# Designing a helical minibinder against bacterial urease

A glutamate stands out on this surface of bacterial urease, placing a negative charge directly beside a leucine on a short helix. To one side lies a loop bearing histidine, cysteine and valine. To the other lies a helix near the C-terminus, which mixes hydrophobic and basic side chains.

Target sequence: MLALRSSCEHCNVPLSPESGEAMICSFECTFCITCVTELLKEVCPNCGGGFEKRPVRPKELLIKYPASTTVVHKPVAIVAHHKTIKA

Starting minibinder, 90 residues long: FHEKEAYRVLRKYKRLILKKGKSDKELRRIARRAARRFLRTARKEEGLSREELRLLLFTPLFRFLRKAGVSMRNARNIAREARDEVFKNQ

This is the structural model for those sequences.
């Protein structure tokens, strides 16, 4: 089940379950669209794969299946990531 | 030059951005000043490309603005504008 992480892994901005600004990779690492586009250049720093927009869970299902309360904040070494992409 | 050094250079501007009551116009002004200060300090470092400097500047500005309660769209736009204006002349 998609965990619906509460914030961007890089910048820690809140990403509520209703947010249209959350992006996920195939392993469900979660970043905001701003970090993905401006900093990560569409490449996941953890797996090297791409990103897709996180789907929104219907509100009535959030009662039974709430978002994750776990905060994942592991800021990316952006210069190193950029060098990896260009190599 | 590391992300820690970007935060150190911009510490004064973090405090200014986080003060309550700043308008979008004031935040743009502070962000531009922060970007100019960052570039003056970071240009002295060898081995970083122009794109890498732009990347290093963006994160702290964006994070400071978001922490101050600025919407994601506005924080992105303000940080992007400040970066692009300062690097336009470089």
């Amino acid at each position: 089940m998609l965990a619906l992480r509460s914030s961007c892994e890089h910048c820690n901005v809140p990403l509520s379950p209703e947010s249209g600004e959350a992006m996920i990779c195939s392993f469900e690492c979660t970043f905001c669209i701003t970090c993905v586009t401006e900093l990560l250049k569409e490449v996941c720093p953890n797996c090297g794969g791409g990103f897709e927009k996180r789907p929104v869970r219907p509100k009535e299902l959030l009662i039974k299946y709430p978002a994750s309360t776990t905060v994942v904040h592991k800021p990316v070494a952006i210069v190193a990531h950029h060098k990896t992409i260009k190599a | 030059f590391h992300e820690k050094e970007a935060y150190r250079v911009l510490r004064k501007y973090k405090r200014l951005i986080l003060k309550k009551g700043k308008s979008d116009k004031e935040l743009r002004r502070i962000a531009r000043r922060a970007a100019r200060r960052f570039l003056r300090t970071a240009r002295k470092e060898e081995g970083l490309s122009r794109e890498e400097l732009r990347l290093l500047l963006f994160t702290p500005l964006f994070r400071f603005l978001r922490k101050a309660g600025v919407s994601m769209r506005n924080a992105r736009n303000i940080a992007r504008e400040a970066r692009d204006e300062v690097f336009k002349n470089q």

The binder initially lays helix 3 across the site, from target H82 and V79, past L39 and T34, to the loop containing H10, C11 and V13. Binder helix 4 adds M72 near that loop, while its R80 and R83 form salt bridges with the glutamate, target E38. All the structures and all the shifts in binding described here come from computation, and none has been measured. Each variant is made from the best design so far and compared with it.

## The middle of the site: target H10, E38 and L39

The substitution T59N, in binder helix 3, ranks far higher than the starting design. Threonine hydrogen-bonds to target H10 and rests against it. Asparagine preserves the hydrogen bond but leans on target L39 instead. Elsewhere, binder E3 comes into contact with target A77 and I78, and binder E52 gains a hydrogen bond to target H82. The amide reaches farther than a hydroxyl, which may let the binder settle more closely while still satisfying H10. T59N is carried forward.

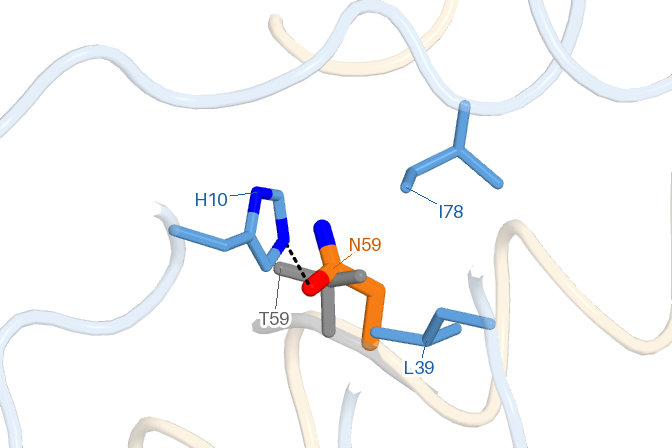
T59N is shown with target H10, L39 and I78, with the old side chain in gray, the new one in orange and the target residues in blue. Only one of the repeated predictions is pictured each time, with dashes for its possible hydrogen bonds; the text goes by what most predictions agree on, which may be fewer bonds.

R83K, in helix 4, ranks lower. Arginine forms a salt bridge with target E38, whereas lysine only grazes it. The shorter side chain may account for the lost contact, but that does not establish the lost contact as the cause of the drop. R83 stays.

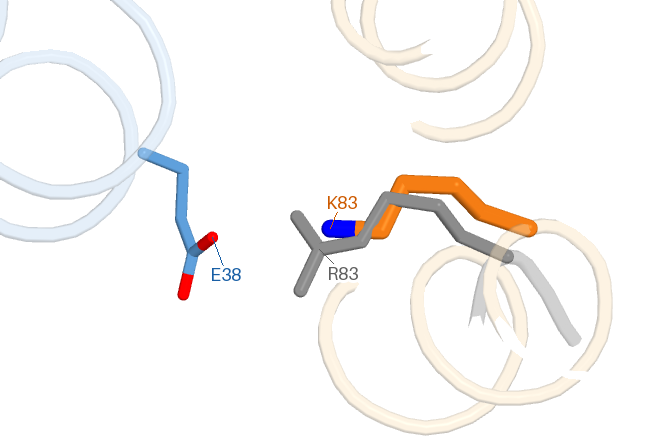
R83K is shown beside target E38.

## Binder helices 1 and 4 and the target's helices

In helix 1, E3N ranks far lower. The glutamate lies against target A77 and I78 and hydrogen-bonds to the backbone of I78. With asparagine, the binder has no reliably predicted placement. Target I78 begins a helix, where exposed backbone NH groups typically welcome a carboxylate, so a shorter, neutral side chain is plausibly a poor replacement.

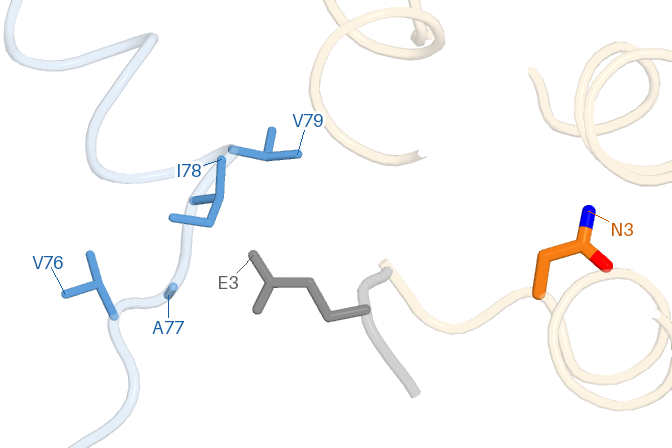
E3N is laid onto the earlier design's pose, beside target V76, A77, I78 and V79.

M72Y, in helix 4, also ranks much lower. Methionine fits among target V13, E21, C32 and T34. Tyrosine keeps all of these but T34, and a distant salt bridge between binder E52 and target K83 disappears. A rigid ring may fit this spot less easily than a flexible chain, shifting the binder as a result.

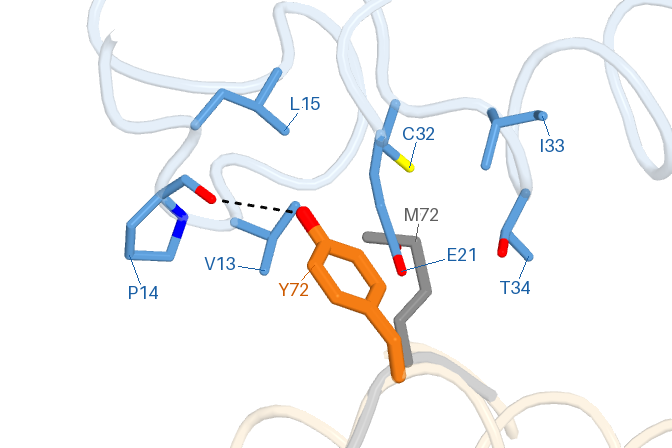
M72Y is shown among target residues including V13, E21, C32 and T34.

With E3W, the design ranks far below the best so far. No dependable model of the complex emerges, so the tryptophan's contacts are unknown. Its large ring offers plenty of surface to target A77 and I78, but it cannot accept a backbone hydrogen bond as glutamate does, which may matter more.

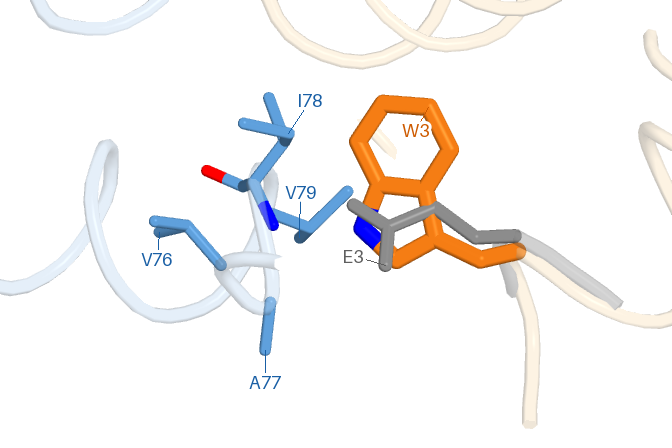
E3W is overlaid on the earlier design's pose, with target V76 through V79.

F58A, in helix 3, drops the ranking sharply. Phenylalanine covers target T34, E38 and L39, while the alanine variant cannot be placed with confidence. Reducing the ring to a methyl group probably leaves a gap over the target's short helix. The binder retains E3, M72 and F58.

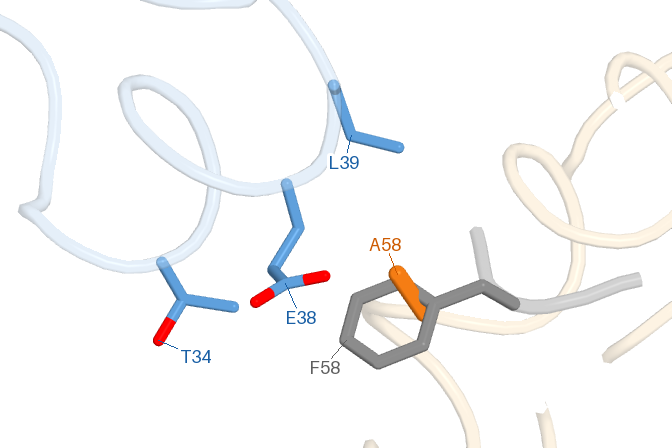
F58A is shown with target T34, E38 and L39.

R80K, in helix 4, leaves the ranking about where it was. Like arginine, lysine lies against target E38 and forms a salt bridge with it, and binder R76 now pairs with E38 too. Either positive side chain appears to serve here. Without a clear gain, the substitution is not kept.

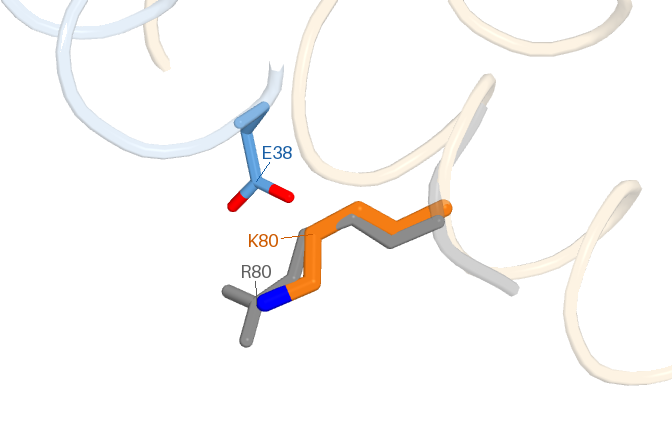
R80K is shown next to target E38.

## Along binder helix 3 and across to helix 1

L55Y ranks far lower. This helix 3 leucine nestles among target L39, I78 and H82, linking the target's helices. With tyrosine, the predicted arrangement becomes uncertain. The space probably suits a compact hydrophobic side chain better than a long ring with a polar tip.

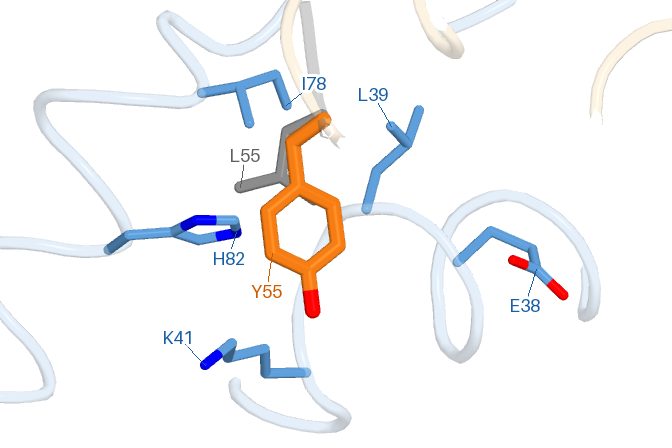
L55Y is shown with target E38, L39, K41, I78 and H82.

One helical turn earlier, E51Q ranks lower. Glutamate forms a salt bridge with target K41 and touches H82. Glutamine still touches H82 but loses the salt bridge, and neighboring binder E52 loses its hydrogen bond to H82. Because glutamate and glutamine are nearly the same size, the comparison suggests that the charge is useful.

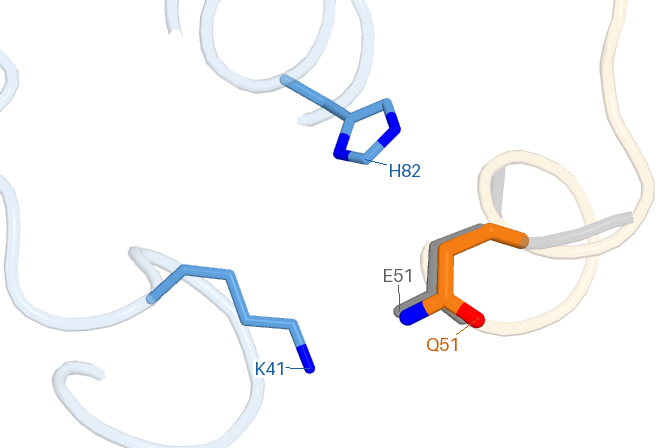
E51Q is shown beside target K41 and H82.

Farther along helix 3, F62V ranks much lower. Phenylalanine spans target C11 and T34, whereas the valine variant yields no trustworthy binding geometry. Valine is probably too short to reach across, and its branching near the backbone is also less favorable in a helix.

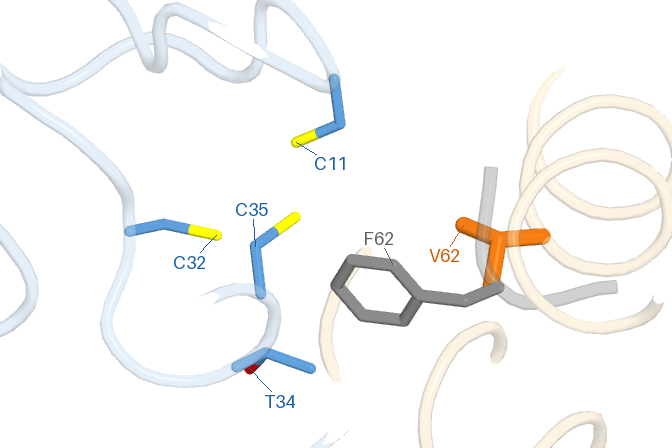
F62V is shown with target C11, C32, T34 and C35.

Back in helix 1, E3V falls far down the ranking. Glutamate's contacts with target A77 and I78 give way to a complex too uncertain to interpret. Although those target residues are hydrophobic, valine has nothing to offer their backbone, consistent with a preference for the carboxylate.

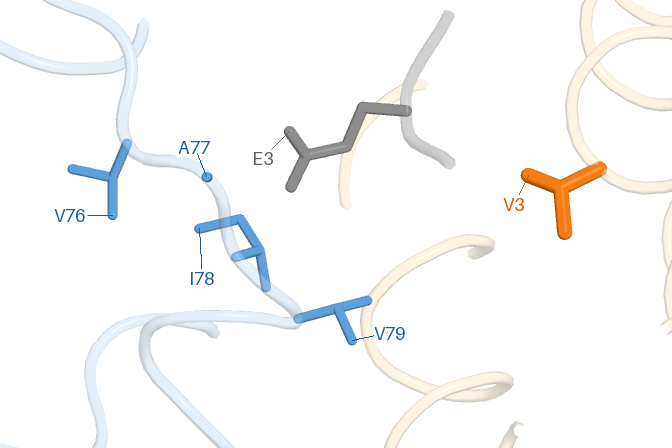
E3V is superimposed on the earlier design's pose, near target V76 through V79.

N59I, in the middle of helix 3, ranks far lower as well. Asparagine hydrogen-bonds to target H10 and touches L39, but the isoleucine variant has no convincing placement. Both threonine and asparagine can bond to the histidine and isoleucine cannot, so this position seems to need a polar group.

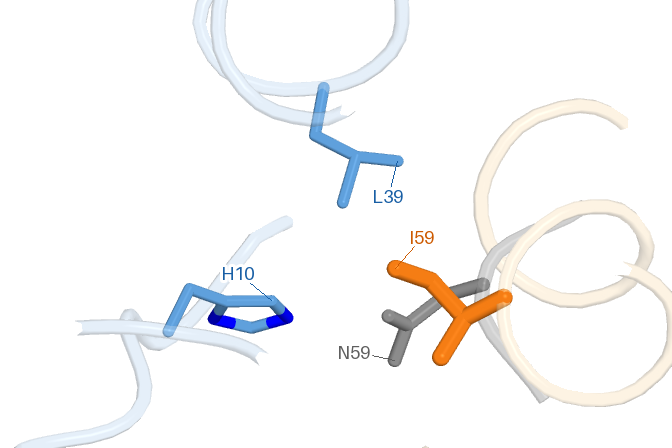
N59I is shown with target H10 and L39.

The E3I variant likewise ranks far lower. Its position on the target is unresolved, and its side chain cannot reproduce glutamate's hydrogen bond to the backbone of target I78. Asparagine, tryptophan, valine and isoleucine differ widely in size and polarity, so their shared lack of a carboxylate is the simplest explanation for their results.

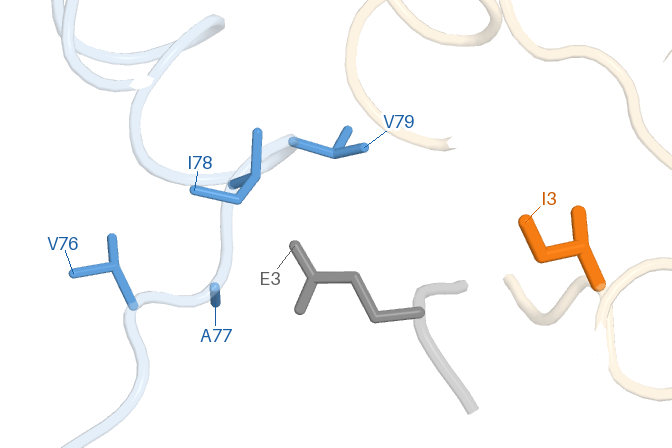
E3I is laid onto the earlier design's pose, alongside target V76 through V79.

E51F, in helix 3, ranks much lower than the best design so far. Glutamate pairs with target K41 beside H82, while phenylalanine leaves the modelled complex in doubt. Glutamine removes the charge but remains polar and flexible. Phenylalanine gives up those properties too, which may explain its larger penalty.

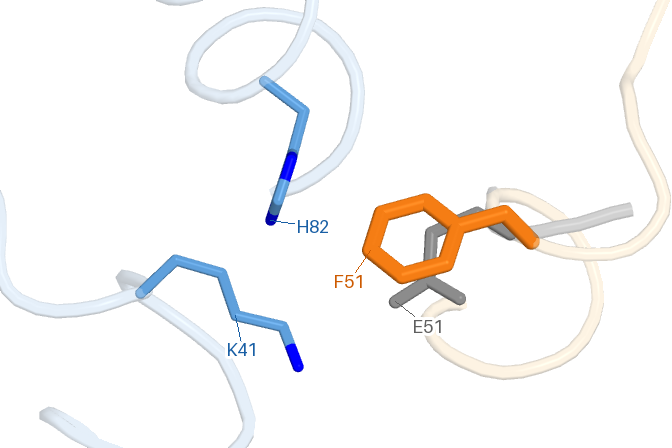
E51F is shown next to target K41 and H82.

F62Y ranks lower, though less severely than F62V. Tyrosine touches target C11 and T34 just as phenylalanine does, so the contacts do not explain the drop. One possibility is that the ring preserves the fit while the hydroxyl is costly to bury. None of the substitutions in this section is carried forward.

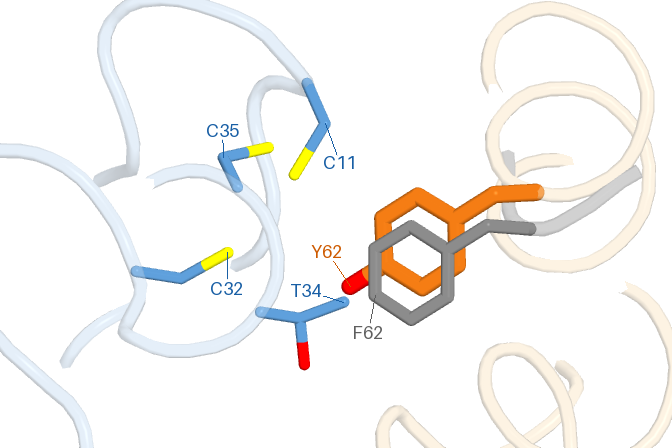
F62Y is shown among target C11, C32, T34 and C35.

## The end of binder helix 4 and the target's C11 loop

R83E, in helix 4, ranks about level with the best design so far. Arginine's salt bridge to target E38 is lost, and glutamate makes no lasting contact with the target. The bridge therefore appears dispensable, and its loss alone cannot explain why lysine ranks lower here. The contacts leave that difference unexplained, and R83 is retained.

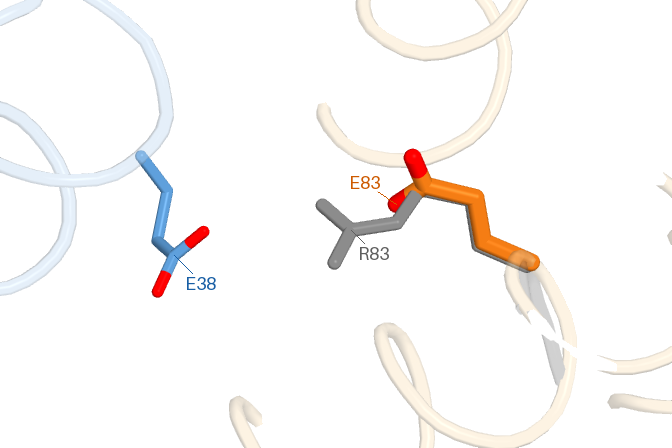
R83E is shown beside target E38.

R66L, in helix 3, ranks far higher. Arginine touches only target V13, whereas leucine lies against both V13 and C11. A nonpolar side chain probably covers this hydrophobic stretch of loop better, without drawing a charge partly out of water. R66L joins T59N in the best design so far.

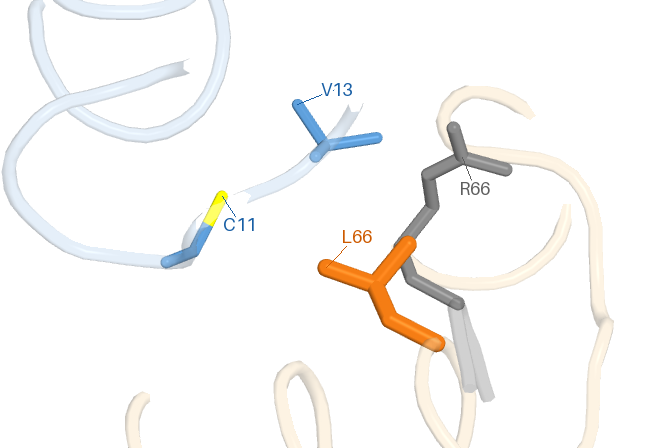
R66L is shown with target C11 and V13.

Repeated on this new background, R80K again ranks about the same. Lysine maintains the salt bridge with target E38 and also rests against it. Binder R76 trades its hydrogen bond to target T34 for close contact and a salt bridge with E38, and binder R63 reaches target P75. These rearrangements bring no clear advantage, so R80 stays.

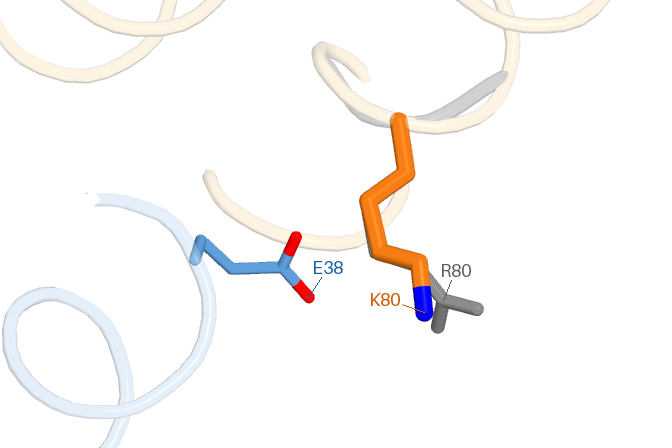
R80K is shown with target E38.

F87M, near the end of helix 4, makes no appreciable difference to the ranking. Neither side chain consistently meets the target, although binder R63 again gains contact with target P75. The position seems to lie outside the interface, and the substitution is not kept.

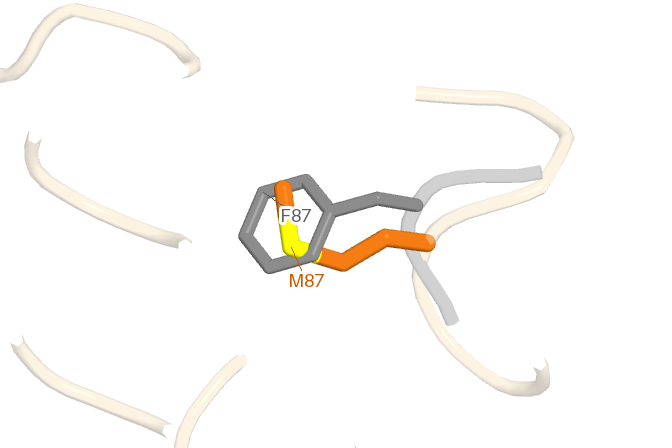
F87M is shown alone, with no target residue close enough to be drawn.

## The interface as a whole

The best design overall is T59N/R66L, which ranks far higher than the starting design and has a confidently predicted interface.

Final sequence: FHEKEAYRVLRKYKRLILKKGKSDKELRRIARRAARRFLRTARKEEGLSREELRLLLFNPLFRFLLKAGVSMRNARNIAREARDEVFKNQ

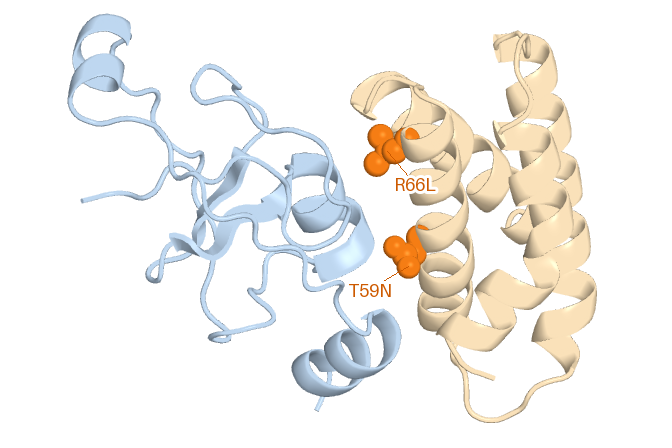
The final complex is shown with the target in pale blue, the binder in pale orange and the side chains that differ from the start as orange spheres.

The predictions favor a hydrophobic stripe along binder helix 3. It consists of a compact leucine at 55 between the target's helices, phenylalanines at 58 and 62 around target T34, and leucine rather than arginine at 66 against target C11 and V13. Within that stripe, position 59 does best with asparagine, which hydrogen-bonds to target H10 while touching L39. Beside it, position 72 favors flexible methionine over tyrosine.

At the edges, the predictions favor glutamate at binder position 3, facing the backbone of target I78 and V79, and at 51, facing target K41. The charges around target E38 appear less critical: binder position 80 accepts arginine or lysine, and 83 tolerates glutamate, although lysine there ranks lower. For predicted binding, the changes to avoid are removing the carboxylate at 3 or 51, shrinking the rings at 58 or 62, placing tyrosine at 55, 62 or 72, and giving up the polar side chain at 59.